# Substitutions in a nanobody directed at an S24/S26A/S26B/S26C peptidase domain protein

The target is a Peptidase S24/S26A/S26B/S26C domain-containing protein from Alphaproteobacteria.

Target sequence, possibly a single domain: MATGQSSFFEPPVPASALKHPDLRIQQVLCDAMEPTYRRGRDYVMVLPVDRYQYPSIYVIELCGEPIIRRVERRLDGRYEIMTDRKEYSNHFLTHQEFNDCVLGIVVADIKVRDERMIREVTQ

Starting nanobody, numbered sequentially along the chain: QVQLVESGGGLVQPGRSLRLSCAASGYIFGVLLMAWYRQAPGKQRELVASIFIKGRTNYADSVKGRFTISRDNGKNTVYLQMNSLKPEDTAVYYCNVDPSDYWGQGTQVTVSS

The two are predicted to dock like this:
Amino acid sequence: MATGQSSFFEPPVPASALKHPDLRIQQVLCDAMEPTYRRGRDYVMVLPVDRYQYPSIYVIELCGEPIIRRVERRLDGRYEIMTDRKEYSNHFLTHQEFNDCVLGIVVADIKVRDERMIREVTQ
Amino acid sequence: QVQLVESGGGLVQPGRSLRLSCAASGYIFGVLLMAWYRQAPGKQRELVASIFIKGRTNYADSVKGRFTISRDNGKNTVYLQMNSLKPEDTAVYYCNVDPSDYWGQGTQVTVSS
């Protein structure tokens, strides 16, 4: 119970931590993760990793392109690579294949509320 | 707005070397994956090499052992050392960073006698 008590009393992540240089913002460019992420409208904050951590949403490399997928380790040791949009197929990778293509783990979602205001900042 | 500036291309004889560079700017945070692509006349753009911020690299079979990708994370700059160039390496070379629909003008590499 001590570990659970510690987690319950942990302070929130401070805003300054979100500026850490290891964190990456990545636009969702594909519709494979709908409705979790909408193509072109949503962004994710990614921590670079070179191996599986736990069941989560990851960024993996496919032919030089970073793509966003849900990943879960199966009891047989393979990793299931899933899309949230059901029209797409799931795939399986071995442990080594996953470690050879993983780029990062999604740690936060960024839902853009006012695109016009954001565009004005870049002008 | 992302800006990509490729440089280092040129006309060279077979067997010679070129070093390409590309600086990426406009990102708020560092760049997770950097890559070089090439496009020869009449062909689709193809991946040449990629490099992950933690150092893992990937190469097209046609360039393995001849080309080396590297990056300077402090400058968000990616390099491609091209050795033992062949006429089939002739193409416009483009860099690309993270999922981006933006492409620069590229840098022409021509390998010819």

All structures and binding changes described here are computational predictions, not measurements.

## Round 1: p.Lys54Leu and p.Pro99Gly

The first substitutions to consider are p.Lys54Leu in CDR2 and p.Pro99Gly in CDR3. Together they are predicted to help binding. Like the lysine, Leu54 rests against target Pro48, Val49 and Asp50, a partly nonpolar patch that may suit leucine. Gly99 gives up the proline's packing on target Gln26 and Leu29 and only grazes Leu29 and Pro66, while binder Asp98 comes into contact with Gln26. Neither change can be credited alone. The variant becomes the template, the best design so far, on which the next round builds.

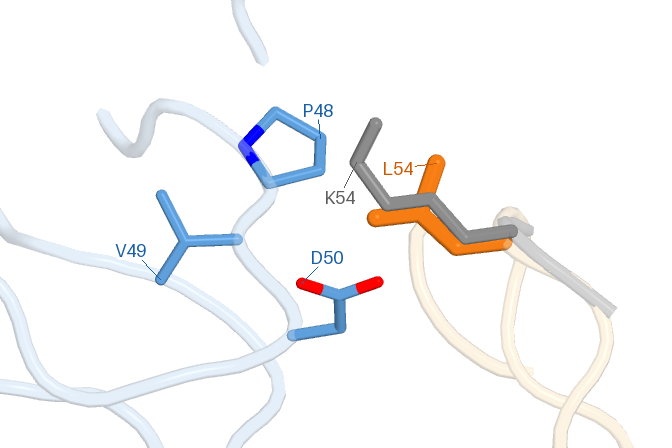
Close-up of p.Lys54Leu with target Pro48, Val49 and Asp50, showing the old side chain in gray, the new one in orange and target residues in blue. In every panel, a dashed line is a polar contact in that particular model; the text goes by what most predictions agree on, which may be fewer bonds.

## Round 2: p.Leu32His

Assessment of p.Leu32His in CDR1 suggests much poorer binding. In the template, Leu32 lies against target Pro48 and Leu103, whereas the variant cannot be placed on the target with confidence. A polar imidazole is probably a poor partner for these nonpolar side chains. Leu32 stays.

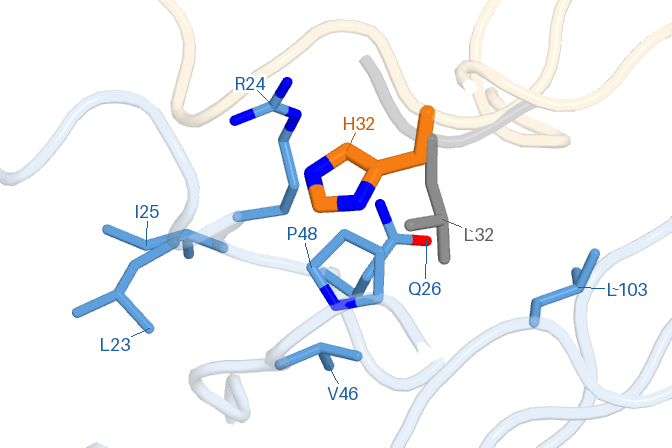
p.Leu32His laid onto the template's pose, with target Leu23, Arg24, Ile25, Gln26, Val46, Pro48 and Leu103.

## Round 3: p.Phe29Ile and p.Ile53Val

There is reason to expect that p.Phe29Ile in CDR1, combined with p.Ile53Val in CDR2, makes binding far weaker. Phe29 normally meets target Ile25, and Ile53 meets target Pro48. Both replacements are hydrophobic but smaller, so they may fall short of their partners. No reliable complex emerges to show which matters, and both are dropped.

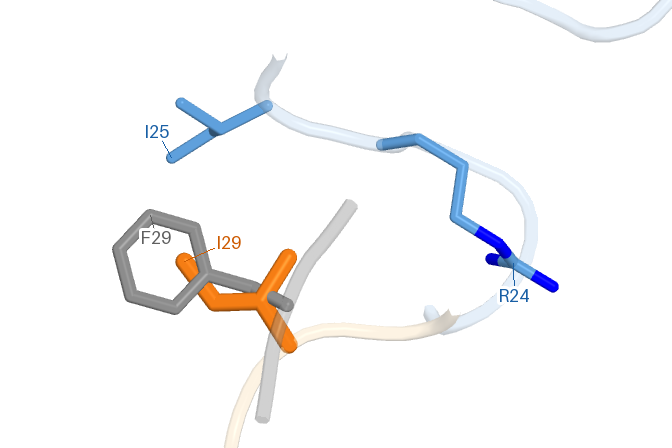
p.Phe29Ile laid onto the template's pose, with target Arg24 and Ile25.

## Round 4: p.Asp98Tyr

The computed effect of p.Asp98Tyr in CDR3 is strongly detrimental. Asp98 sits against target Gln26 and hydrogen-bonds to it. The tyrosine variant has no dependable binding geometry, possibly because a large ring cannot fit where the short polar side chain does. The template is unchanged.

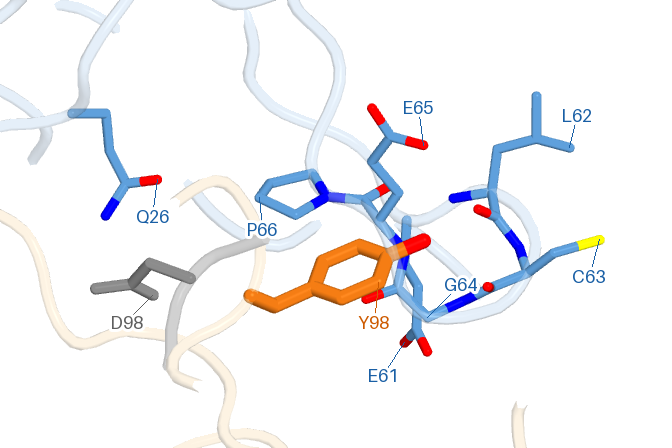
p.Asp98Tyr laid onto the template's pose, with target Gln26 and the stretch from Glu61 to Pro66.

## Round 5: p.Leu54Gly and p.Asp98Asn

With p.Leu54Gly and p.Asp98Asn applied, modelled binding is greatly reduced. Glycine removes the side chain that covers target Pro48, Val49 and Asp50. Asparagine keeps the size of the aspartate beside target Gln26 but lacks its charge. The variant's placement is uncertain, and this round alone cannot separate the two effects. The pair is not carried forward.

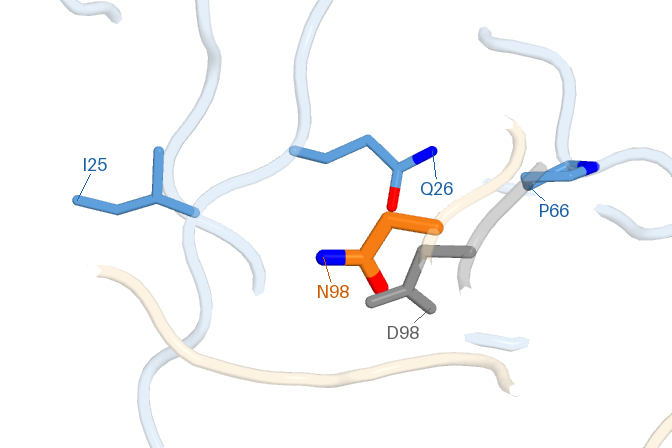
p.Asp98Asn with target Ile25, Gln26 and Pro66.

## Round 6: p.Ser50Arg and p.Phe52Tyr

The variant carrying p.Ser50Arg and p.Phe52Tyr, both in CDR2, shows sharply reduced predicted binding. In the template, Ser50 hydrogen-bonds to target Glu61, and Phe52 lies on target Pro48, Val49 and Leu103. Arginine adds considerable length, and tyrosine brings a hydroxyl to a nonpolar contact. Either could interfere, but the model offers no trustworthy arrangement to inspect. Both are discarded.

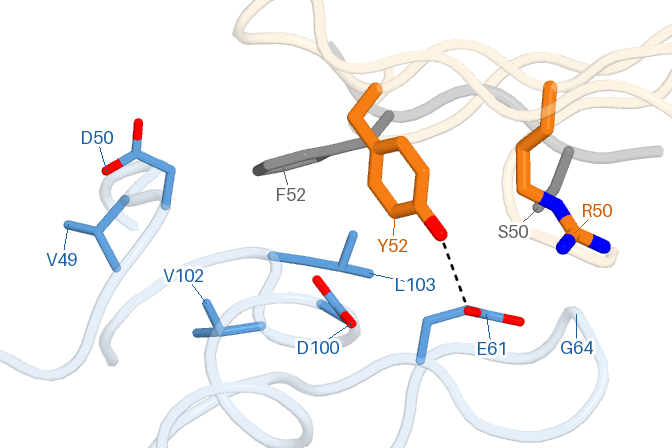
p.Phe52Tyr and p.Ser50Arg with target Val49, Asp50, Glu61, Gly64, Asp100, Val102 and Leu103.

## Round 7: p.Gly30Gln and p.Asp98Tyr

Consider next p.Gly30Gln in CDR1 together with p.Asp98Tyr. The pair is predicted to hurt binding severely. In the template, Gly30 just brushes target Arg24 and Asp98 bonds to target Gln26, while the variant's contacts cannot be assigned reliably. Tyr98 causes a large drop by itself in round 4, so all that can be said of Gln30 is that it offers no rescue. Neither is retained.

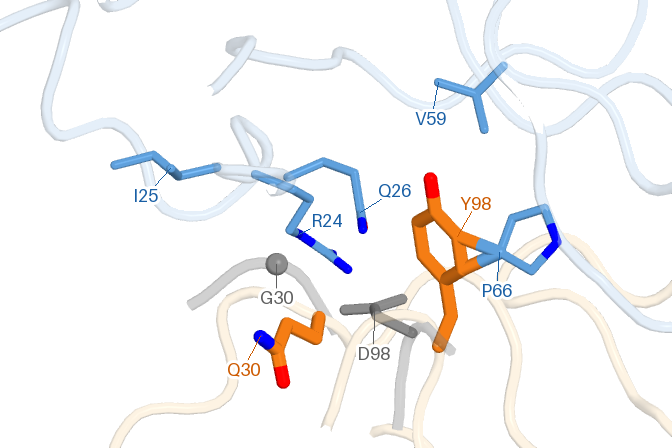
p.Asp98Tyr and p.Gly30Gln with target Arg24, Ile25, Gln26, Val59 and Pro66.

## Round 8: p.Asn58Ile and p.Asp98Glu

Evaluating p.Asn58Ile in CDR2 with p.Asp98Glu suggests far poorer binding. The template residues make hydrogen bonds, Asn58 to target Glu61 and Asp98 to target Gln26. An isoleucine side chain cannot form such a bond, and glutamate carries its carboxylate one carbon farther out. With no convincing model of the complex, either remains a possible cause. The template stands.

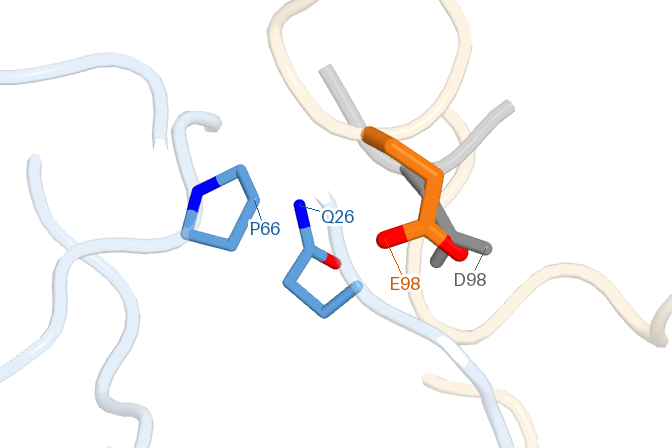
p.Asp98Glu with target Gln26 and Pro66.

## Round 9: p.Leu33Phe

The CDR1 substitution p.Leu33Phe is expected to make binding much weaker. Leu33 fits against target Glu61, Gly64 and Leu103, but the phenylalanine variant finds no well-supported position on the target. Since both residues are hydrophobic, the ring's bulk and flat shape are the likelier problem. Leu33 is kept.

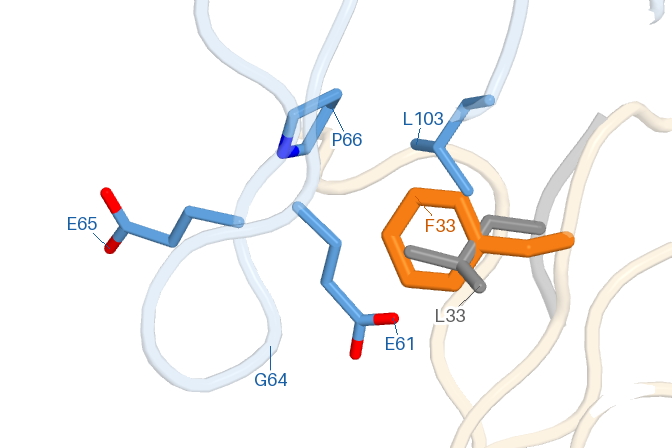
p.Leu33Phe with target Glu61, Gly64, Glu65, Pro66 and Leu103.

## Round 10: p.Asp98His

The predicted effect of p.Asp98His is highly unfavorable. The aspartate's hydrogen bond and packing with target Gln26 give way to a complex too uncertain to interpret. Histidine can also hydrogen-bond, so the result suggests that polarity is not enough here and that a ring fits poorly. The substitution is set aside.

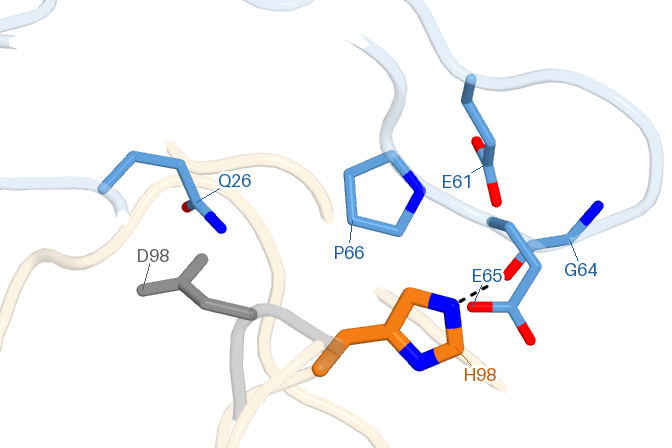
p.Asp98His with target Gln26, Glu61, Gly64, Glu65 and Pro66.

## Round 11: p.Ser50Arg

With p.Ser50Arg applied alone, computed binding falls steeply. Arginine might in principle replace the serine's hydrogen bond to target Glu61 with a salt bridge, yet no credible bound state results. The site probably lacks room for so long a side chain. This substitution is enough to account for round 6, leaving the effect of Tyr52 unknown. Ser50 remains.

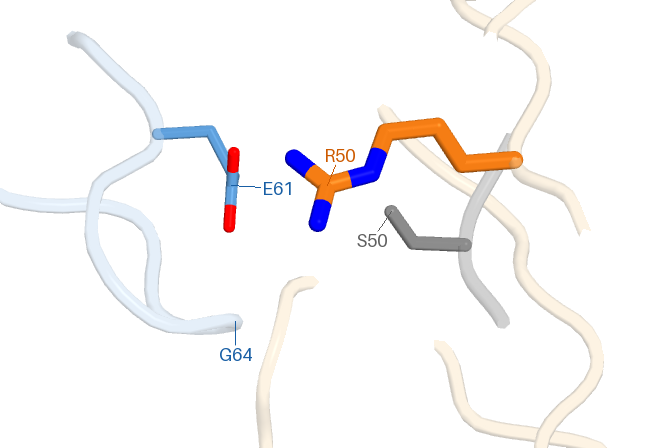
p.Ser50Arg with target Glu61 and Gly64.

## Round 12: p.Ile53Trp and p.Asp98Phe

The variant with p.Ile53Trp and p.Asp98Phe shows greatly reduced binding in the model. Large aromatics replace both the isoleucine on target Pro48 and the aspartate bonded to target Gln26, and the binder's orientation becomes uncertain. The outcome resembles those of other rings at position 98, although Trp53 may also contribute. Neither enters the template.

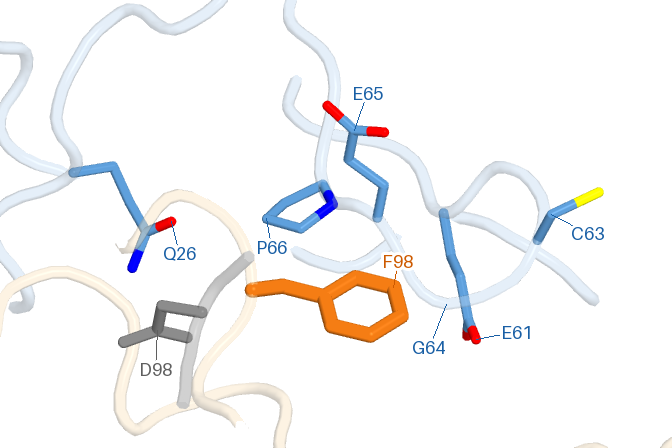
p.Asp98Phe laid onto the template's pose, with target Gln26, Glu61, Cys63, Gly64, Glu65 and Pro66.

## Round 13: p.Asp98Asn

This round considers p.Asp98Asn on its own. It is predicted to help binding. Where Asp98 packs and hydrogen-bonds with target Gln26, Asn98 bonds to that residue through its own backbone. The contacts do not fully explain the gain, but a neutral side chain of similar size may be easier to accommodate than a charged one. Asn98 joins the template. The round 5 variant differs from this design only by Gly54, which points to the loss of Leu54 as the cause of that drop.

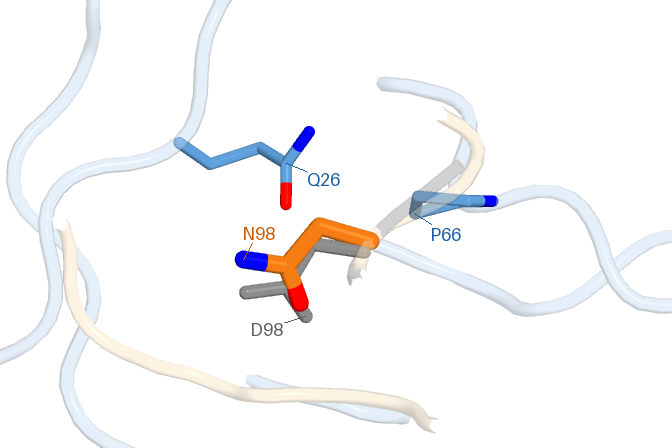
p.Asp98Asn with target Gln26 and Pro66.

## Round 14: p.Val31Ala and p.Gly99Asn

Modelling p.Val31Ala in CDR1 with p.Gly99Asn in CDR3 suggests much poorer binding. Both template residues make only marginal contact, Val31 with target Arg24 and Gly99 with target Leu29 and Pro66, yet the variant cannot be positioned reliably. Such light contacts do not explain the loss, which may instead reflect altered loop shape or crowding at position 99. Both are dropped.

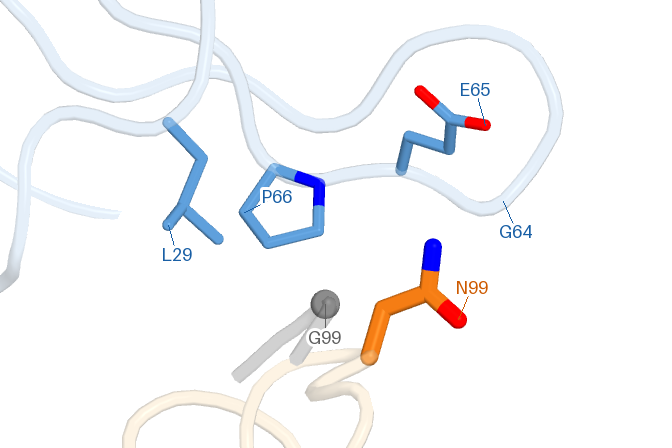
p.Gly99Asn with target Leu29, Gly64, Glu65 and Pro66.

## Round 15: p.Val31Pro

There are grounds to expect that p.Val31Pro makes binding stronger. Proline, like valine, only skims target Arg24, and the contacts change elsewhere. Binder Phe29 gains packing against target Lys19, Leu23 and Arg24, while binder Phe52 loses touch with target Val49. Proline restricts the backbone and may hold CDR1 in a shape that presents Phe29 more fully. Pro31 is carried into the template.

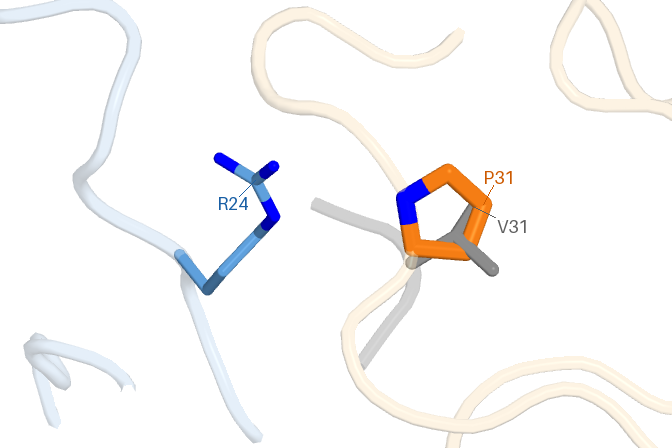
p.Val31Pro with target Arg24.

## Round 16: p.Leu33Ser

The modelled effect of p.Leu33Ser is strongly detrimental. Leu33 packs against target Glu61 and Leu103, whereas Ser33 makes only a glancing contact with target Pro66. Binder Leu32 leaves target Pro48 and Leu103 for Val59, and binder Phe29 loses target Arg24. New hydrogen bonds, from binder Tyr37 to target Glu65 and from binder Ser50 to the backbone of target Gly64, do not appear to compensate. Together with round 9, this suggests that position 33 needs a nonpolar side chain of intermediate size. Leu33 stays.

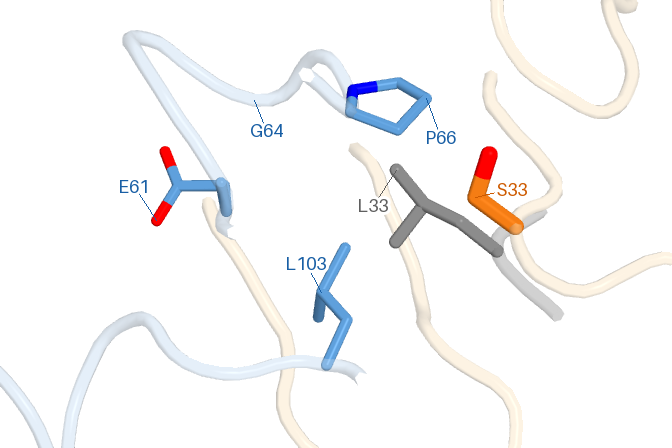
p.Leu33Ser with target Glu61, Gly64, Pro66 and Leu103.

## Round 17: p.Leu33Phe and p.Arg56Tyr

With p.Leu33Phe and the CDR2 substitution p.Arg56Tyr applied, predicted binding is far lower. Beyond the Leu33 contacts with target Glu61 and Leu103, the pair affects Arg56, which hydrogen-bonds to the target backbone from Asn99 to Val102 and lies against Asp100 and Cys101. Tyrosine is unlikely to reproduce that network. However, the variant's geometry is unresolved and Phe33 alone causes a large drop on an earlier template, so the share due to Tyr56 is unknown. The template is retained.

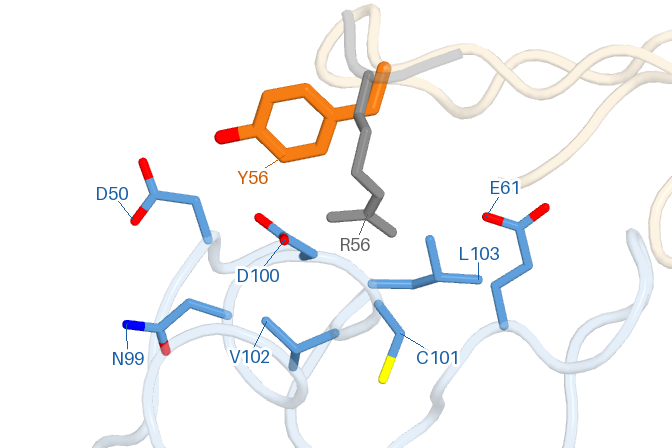
p.Arg56Tyr with target Asp50, Glu61, Asn99, Asp100, Cys101, Val102 and Leu103.

## Round 18: p.Ser50Leu

The p.Ser50Leu variant shows much weaker computed binding. Leucine presses against target Glu61 in place of the serine's hydrogen bond. Binder Asn58 also loses its bond to Glu61, and the binder's framework residue Leu47 parts from target Cys63 and Gly64. As with arginine, a larger side chain seems to disturb this region, here also leaving the carboxylate without those polar partners. Ser50 is kept.

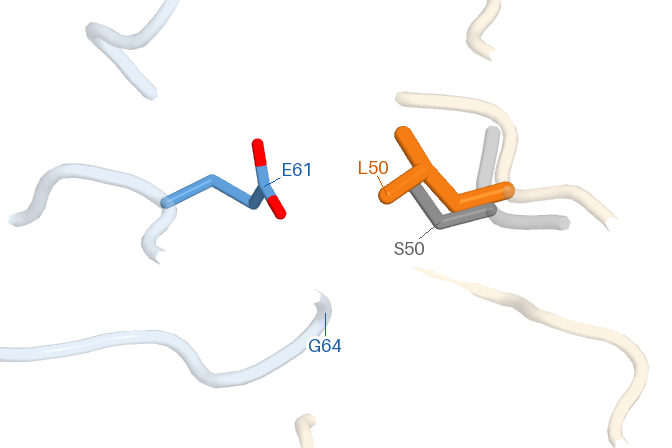
p.Ser50Leu with target Glu61 and Gly64.

## The resulting design

The best design is the template from round 15, carrying p.Val31Pro, p.Lys54Leu, p.Asp98Asn and p.Pro99Gly. It is predicted to bind far better than the starting nanobody, and its modelled interface is moderately confident.

Final sequence: QVQLVESGGGLVQPGRSLRLSCAASGYIFGPLLMAWYRQAPGKQRELVASIFILGRTNYADSVKGRFTISRDNGKNTVYLQMNSLKPEDTAVYYCNVNGSDYWGQGTQVTVSS

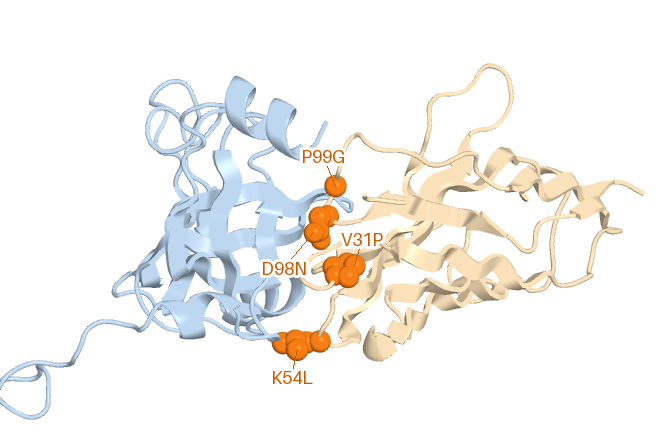
The whole final complex, with the target in pale blue, the binder in pale orange and side chains that differ from the start as orange spheres.

## What the predictions favor against this target

The predictions favor close-fitting nonpolar side chains around target Pro48 and Leu103, supplied by binder Leu32, Leu33, Phe52 and Ile53, with Leu54 extending over target Val49 and Asp50. On the target segment that includes Arg24, binder Phe29 packs broadly and Gly30 contributes a backbone hydrogen bond, apparently aided by Pro31. Binder Leu47 adds contact with target Cys63 and Gly64.

The favored polar contacts use short side chains, with binder Ser50 and Asn58 at target Glu61 and the neutral Asn98 beside target Gln26. The long Arg56 reaches the target backbone from Asn99 to Val102. Support for Phe29, Gly30, Phe52, Ile53, Arg56, Asn58 and Gly99 is less direct because they are only ever changed in pairs, and Leu47 is never varied.

The predictions argue against histidine at binder position 32, phenylalanine or serine at 33, arginine or leucine at 50, glycine at 54 and aromatic rings at 98. In these models, added bulk is poorly tolerated, and the gains come with modest changes that preserve the nonpolar packing and its neighboring hydrogen bonds.